# Editing a nanobody against a Chloroflexota thioesterase domain

The nanobody in this run covers a patch of beta strands and neighboring loops on a thioesterase domain-containing protein from a Chloroflexota bacterium. The surface mixes aromatic, polar and charged side chains. Every structure here is a prediction, and every effect on binding is judged from how a model rates the interface, with nothing measured.

Target: MEQDEKKYLEDTVKDAIVPYWALLGITPDLNTIEKGKVTLLLPMKEELGTRFTDVMHGGAISSLIDAAAATCTSTLKPQDEEWAGWVTTDLNVSYLNAATKDVSAVATSIRAGKTVVYVQVDVFDSDKRFIASGRVTYLILRPR

Starting nanobody: EVQLVESGGGLVQAGGSLRLSCVASGILLRNKGLAWYRQPPGNERDWVATIGIVTALEADSVKGRFTVSRDNAKNTLYLQMNSLEPEDTATYYCWDQIREIWGQGTLVTVSS

Backbone model:
């Protein structure tokens, strides 16, 4: 990946950060950014818990999955195009294991059309357990 | 009854390659996470690799040399080991994280 394309992708990911992610503690791993692939991080904390506060709420995991897919989609934007935004139209989550530790979500675009992007998200914990899987669909909105 | 059976181990010279298989019975592997661990002689089991749906995680010590994959039609997890070194000598196990079930293991010996 060329030096200026890498900087463009990093700037794009930083510009896509959403206040809701800060509320949860979701951050991108800037060292993982590639076109169509990115990792986001969510450290475990009590506020993310279920009524069993040592188990991460499924809503936090699904929020991480959507954030990772949104960020992945943003890396597909060419420098010479204008997007008015991109929005989730479908979020499908399979919860495979309880999450009791920090989690990371690896988002990979599996199909990217002109207007619709399909993203696979695999979620792991710090013990390398496979926690959850997500399939997310994004709609690219352009000016006009 | 759920069983995991590893195979493909053996003696290989340094720089060589082996492909390990883990065949599952009693469960379907599709949409499940599985992992490879290894236990060097006289040591604890160490994590080697985990595979999700499309993402593989590998330990730093094997990254670039080992590749984990699955074949859902054969209900089998694979570990392709290239550029083997004597420190890769170990018994290799596959592991089902949900049921916490281990296979019996397959011995890999890498000679110099």
């Amino acid at each position: 990946m060329e030096q200026d394309e890498k900087k463009y992708l990093e700037d794009t990911v930083k510009d896509a950060i959403v206040p809701y992610w800060a509320l949860l503690g979701i951050t991108p791993d800037l060292n993982t950014i590639e076109k169509g692939k990115v990792t986001l991080l969510l450290p475990m904390k009590e506020e993310l818990g279920t009524r069993f506060t040592d188990v991460m709420h499924g809503g936090a995991i699904s929020s991480l999955i959507d954030a990772a897919a949104a960020t992945c989609t943003s890396t597909l934007k060419p420098q010479d195009e204008e997007w008015a935004g991109w929005v989730t139209t479908d979020l499908n989550v399979s919860y495979l294991n309880a999450a009791t530790k920090d989690v990371s979500a690896v988002a990979t675009s599996i199909r990217a059309g002109k207007t619709v992007v399909y993203v696979q998200v695999d979620v792991f914990d710090s013990d390398k357990r496979f926690i959850a899987s997500g399939r997310v669909t994004y709609l690219i909105l352009r000016p006009r | 009854e759920v069983q995991l059976v590893e195979s493909g181990g053996g003696l290989v010279q340094a720089g060589g390659s082996l492909r390990l298989s883990c065949v599952a019975s009693g469960i379907l592997l599709r949409n499940k996470g599985l992992a490879w661990y290894r236990q060097p002689p006289g040591n604890e089991r160490d994590w080697v690799a985990t595979i999700g749906i499309v993402t593989a995680l590998e330990a730093d010590s094997v990254k670039g040399r080992f590749t984990v994959s699955r074949d859902n039609a054969k209900n089998t997890l694979y570990l392709q080991m290239n550029s083997l070194e004597p420190e890769d000598t170990a018994t290799y196990y596959c592991w089902d994280q949900i049921r916490e079930i281990w296979g019996q293991g397959t011995l890999v010996t890498v000679s110099s």

Residues are numbered sequentially along each chain, without an antibody numbering scheme. At the start, the binder's CDR2 lies against target Q120, D122 and F124, while Q97 in CDR3 meets target R129 and F130. Each trial edits the best design so far, the incumbent.

## Trial 1: I98T and E100D

In CDR3, I98 grazes target L96 and N97, and E100 has no lasting contact. With both edits, computed binding goes up, and the pair is kept. T98 hydrogen bonds to target N97, while D100 stays clear of the target. A small hydroxyl group plausibly suits this polar neighbor, but the trial cannot separate the two edits.

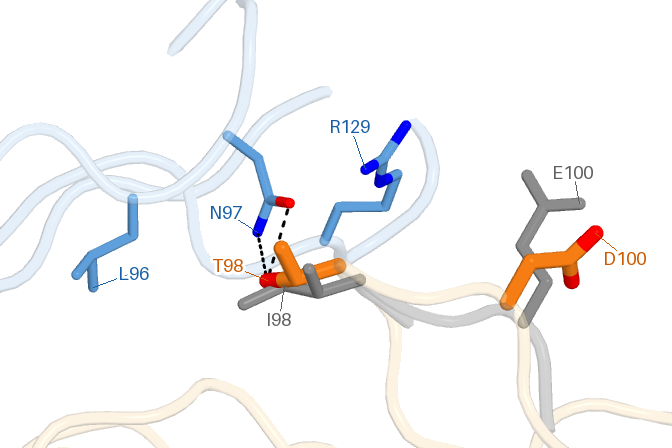
I98T and E100D near target L96, N97 and R129, with old side chains gray, new ones orange and target residues blue. Only one of the repeated predictions is pictured each time, with dashes for its possible hydrogen bonds; the discussion ignores those that don't recur across predictions.

## Trial 2: G33R

G33 in CDR1 lightly brushes target F130. The arginine variant scores far below the incumbent. The model can no longer place the binder with confidence, so there are no reliable contacts to read. The position may have little room for a side chain.

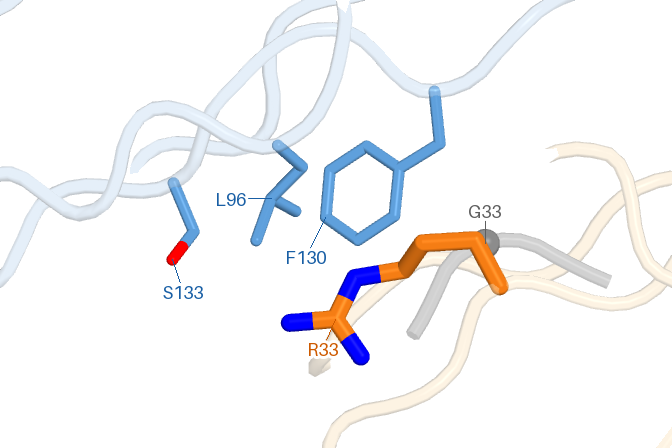
G33R with target L96, F130 and S133.

## Trial 3: N31G

N31, also in CDR1, only skims target L96. Replacing it is predicted to improve binding, and this design becomes the incumbent. G31 skims L96 too, and binder L57 loses contact with target K128. These contacts don't explain the gain, though glycine may let the loop adopt a more comfortable shape.

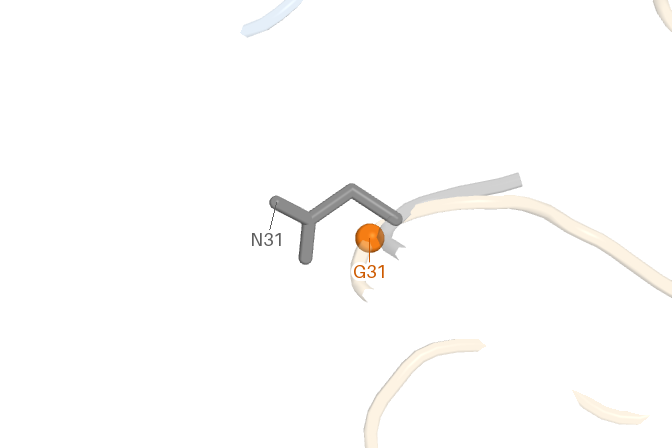
N31G, with no target residue near enough to draw.

## Trial 4: V54I

V54 in CDR2 rests against target Q120, and its backbone hydrogen bonds to target D122. Computed binding is essentially unchanged, so the incumbent stays. I54 keeps both interactions and reaches target T108, while binder W95 gains contact with target R129. The extra methylene seems to fit without adding much.

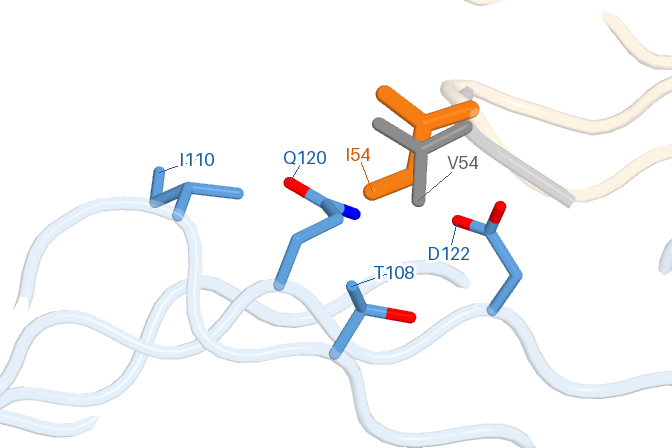
V54I with target T108, I110, Q120 and D122.

## Trial 5: V54T

This edit puts a hydroxyl on the residue that meets target Q120 and D122. The variant scores about level with the incumbent, and valine remains. T54 preserves the old contacts and adds a side-chain hydrogen bond to D122. That bond may only repay the cost of displacing water from the two polar groups.

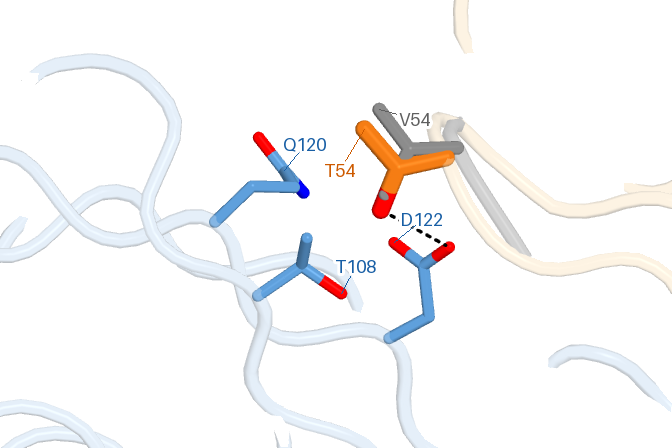
V54T with target T108, Q120 and D122.

## Trial 6: G33R

Arginine again replaces the glycine beside target F130, now with G31 in the same loop. Computed binding drops sharply. The binder's placement is once more uncertain, suggesting that the nearby glycine does nothing to accommodate arginine.

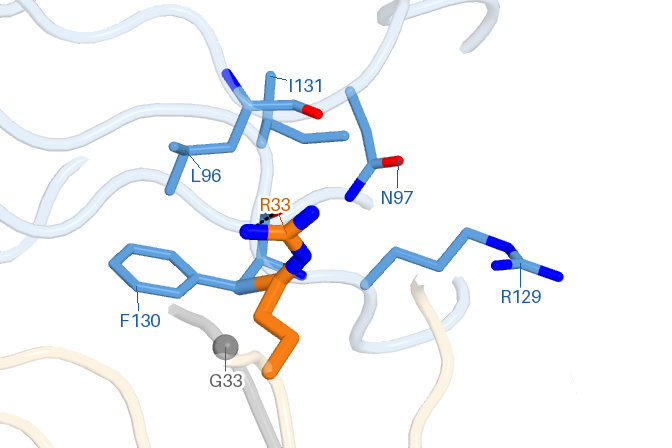
G33R with target L96, N97, R129, F130 and I131.

## Trial 7: I51L

I51 in CDR2 makes only glancing contact with target F130. The swap is predicted to leave binding about where it was, and is not kept. L51 is just as peripheral. Elsewhere, binder L57 regains target K128 and binder I53 loses its packing against target D122. Either hydrophobic isomer appears to serve here.

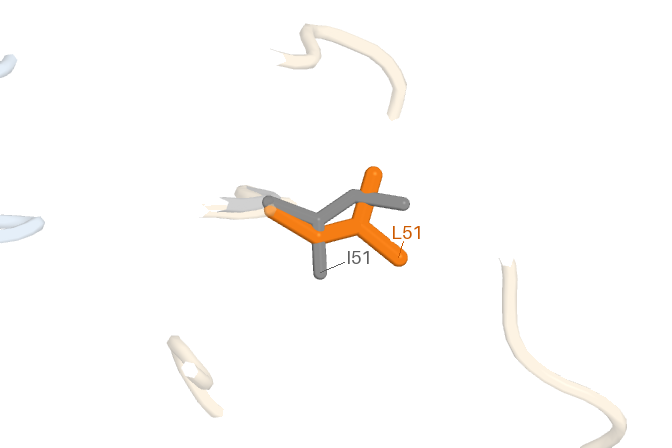
I51L, with no target residue close enough to show.

## Trial 8: G31F

G31 sits at the fringe of the interface, just reaching target L96. Phenylalanine is predicted to destabilize the complex. Its ring still only skims L96. Binder L57 and Q97 gain contacts with target K128 and N97 respectively, but I53 loses packing against target D122, and Q97 loses a hydrogen bond to the K128 backbone. Glycine beats both alternatives tried, which hints that loop shape matters here.

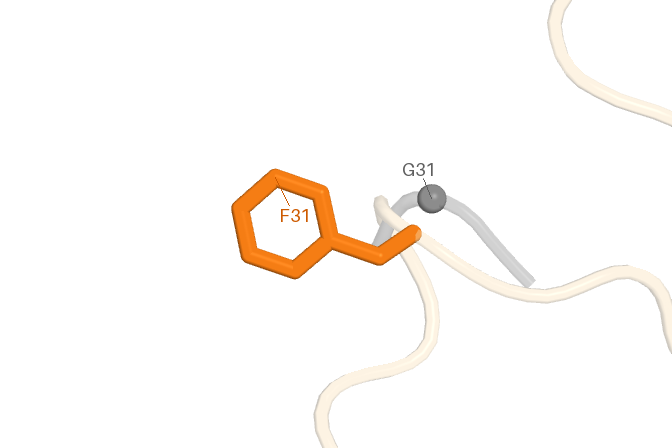
G31F, with no target residue within drawing range.

## Trial 9: V54R and Q97E

V54 touches target Q120 and D122. Binder Q97 lies against target R129 and hydrogen bonds to the backbones of K128 and F130. Together, the edits are predicted to impair binding.

R54 keeps valine's contacts and adds target I110, while E97 stays against R129 but loses both hydrogen bonds. A carboxylate cannot donate hydrogen bonds as glutamine's amide can. That is a plausible cause, although R54 may contribute.

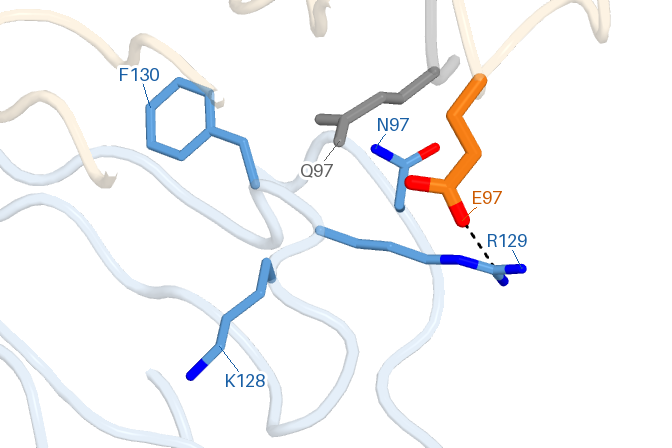
Q97E with target N97, K128, R129 and F130.

## Trial 10: G52S and T98S

G52 in CDR2 lies just within reach of target D122, F124 and F130, and T98 now only grazes target L96 and N97. This pair scores far below the incumbent.

S52 presses against all three neighbors and hydrogen bonds to D122, but binder I53 loses its backbone bond to that aspartate. S98 has no lasting contact, and binder Q97 loses its bond to target K128. Serine may wedge CDR2 out of position, though neither edit is tested alone.

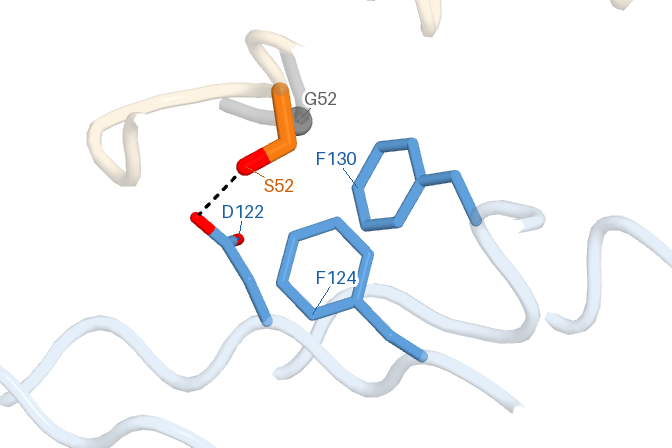
G52S with target D122, F124 and F130.

## Trial 11: T98I

This edit restores the starting residue where T98 brushes target L96 and N97. Computed binding goes down. I98 brushes only L96, and binder Q97 loses its bond to the target K128 backbone. This single edit supports a role for threonine in the first trial's gain, perhaps through suiting target N97 and helping position its own neighbor, Q97.

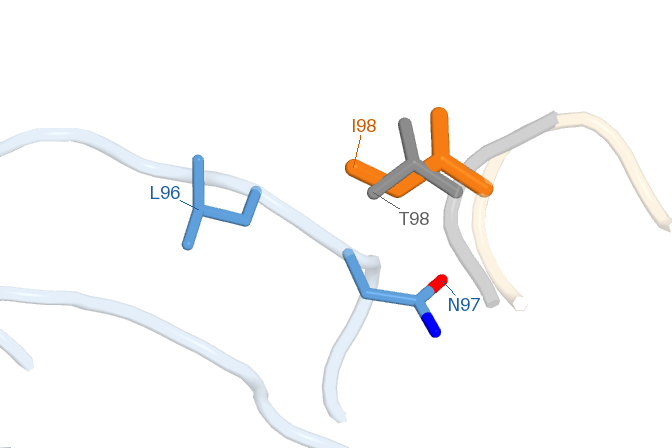
T98I with target L96 and N97.

## Trial 12: I53R and Q97D

I53 nestles against target Q120, D122 and F130, with a backbone bond to D122. Binder Q97 touches target R129 and bonds to the K128 and F130 backbones. The double edit is predicted to destabilize the complex.

R53 retains Q120 and the backbone bond, but loses the other packing and brings positive charge near target R135. D97 trades both backbone bonds for one to target N97. Charge repulsion and the lost interactions could each be responsible.

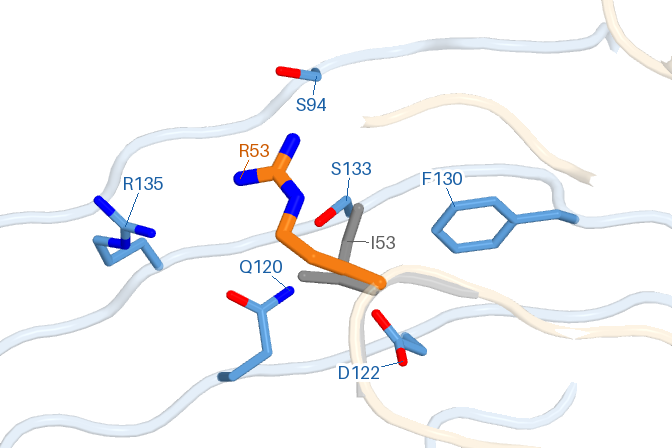
I53R with target Q120, D122, F130 and R135.

## Trial 13: R99D

R99 in CDR3 has no persistent contact with the target. The aspartate variant scores above the incumbent and replaces it. D99 makes no persistent contact either, but binder T98 now settles against target L96. The loop may have shifted, or negative charge may be more welcome near a surface bearing K128 and R129.

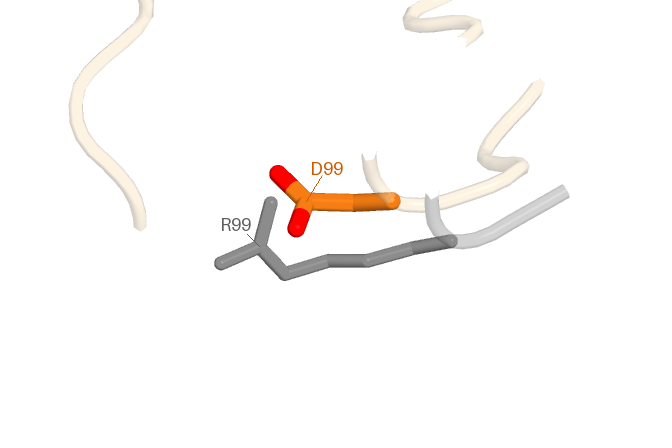
R99D, with no target residue near enough to appear.

## Trial 14: L57W

L57 in CDR2 leans against target F124. With tryptophan, computed binding falls. W57 touches more of the target, reaching V106 and K128 as well as F124, so the contacts don't account for the loss. The bulky ring may fit awkwardly.

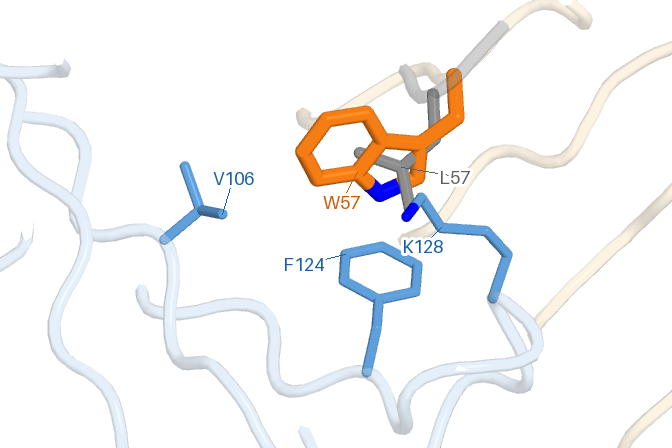
L57W with target V106, F124 and K128.

## Trial 15: L57G and Q97D

L57 covers target F124, while binder Q97 meets target R129 and the K128 and F130 backbones. The combination is predicted to impair binding.

G57 loses touch with the target. D97 keeps R129 and the F130 bond and adds a bond to target N97, but both it and binder T50 lose their bonds to K128. Uncovering F124 and loosening the hold on this loop are both plausible costs.

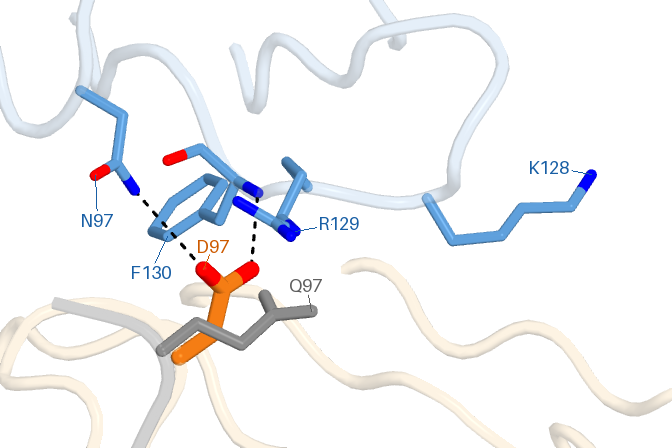
Q97D with target N97, K128, R129 and F130.

## Trial 16: G33N

Asparagine, smaller than arginine and uncharged, replaces the glycine that brushes target F130. The result scores far below the incumbent, and the model finds no convincing placement for the binder. Positive charge alone therefore seems an unlikely explanation at this position. Tight space or a need for glycine's backbone freedom would fit both substitutions.

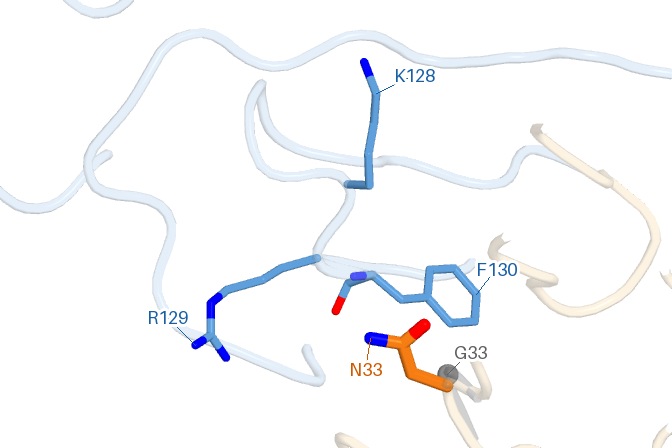
G33N with target K128, R129 and F130.

## The best design and what the target wants

The best design comes from trial 13 and carries N31G, I98T, R99D and E100D. It scores far above the starting nanobody, and its interface is predicted with confidence.

Final nanobody: EVQLVESGGGLVQAGGSLRLSCVASGILLRGKGLAWYRQPPGNERDWVATIGIVTALEADSVKGRFTVSRDNAKNTLYLQMNSLEPEDTATYYCWDQTDDIWGQGTLVTVSS

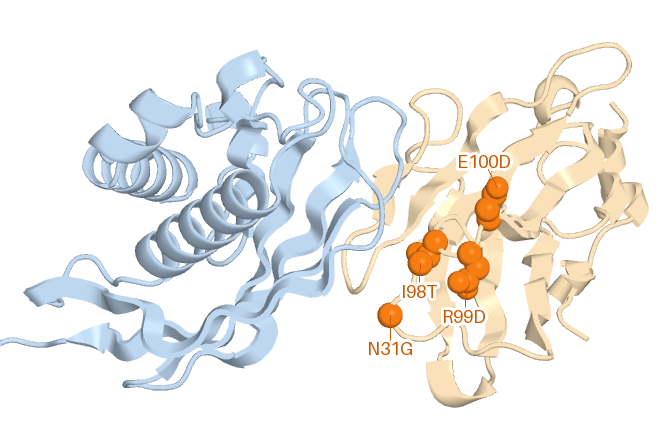
The final complex, with the target pale blue, the binder pale orange and side chains that differ from the start as orange spheres.

The predictions favor a CDR2 anchored to target D122 by the backbones of binder residues 53 to 55 and the T55 hydroxyl. Around that anchor, hydrophobic I53 meets target Q120 and F130, while T50, T55 and medium-sized L57 cover target F124. Position 54 accepts valine, isoleucine or threonine, and position 51 either isoleucine or leucine.

The target's K128 to F130 loop is the other anchor. Binder W47 and W95 lie against K128 and R129, while T50 and Q97 hydrogen bond to the loop's backbone. The predictions favor glutamine at binder position 97, since every design with an acid there scores lower, although each carries a second edit. They also prefer threonine to isoleucine at 98, aspartate to arginine at 99, and glycine at 31.

Above all, the predictions favor keeping binder G33. They also argue against tryptophan at 57 and, less conclusively, against a side chain at 52 or positive charge at 53. On this surface, added contacts alone do not reliably raise computed binding.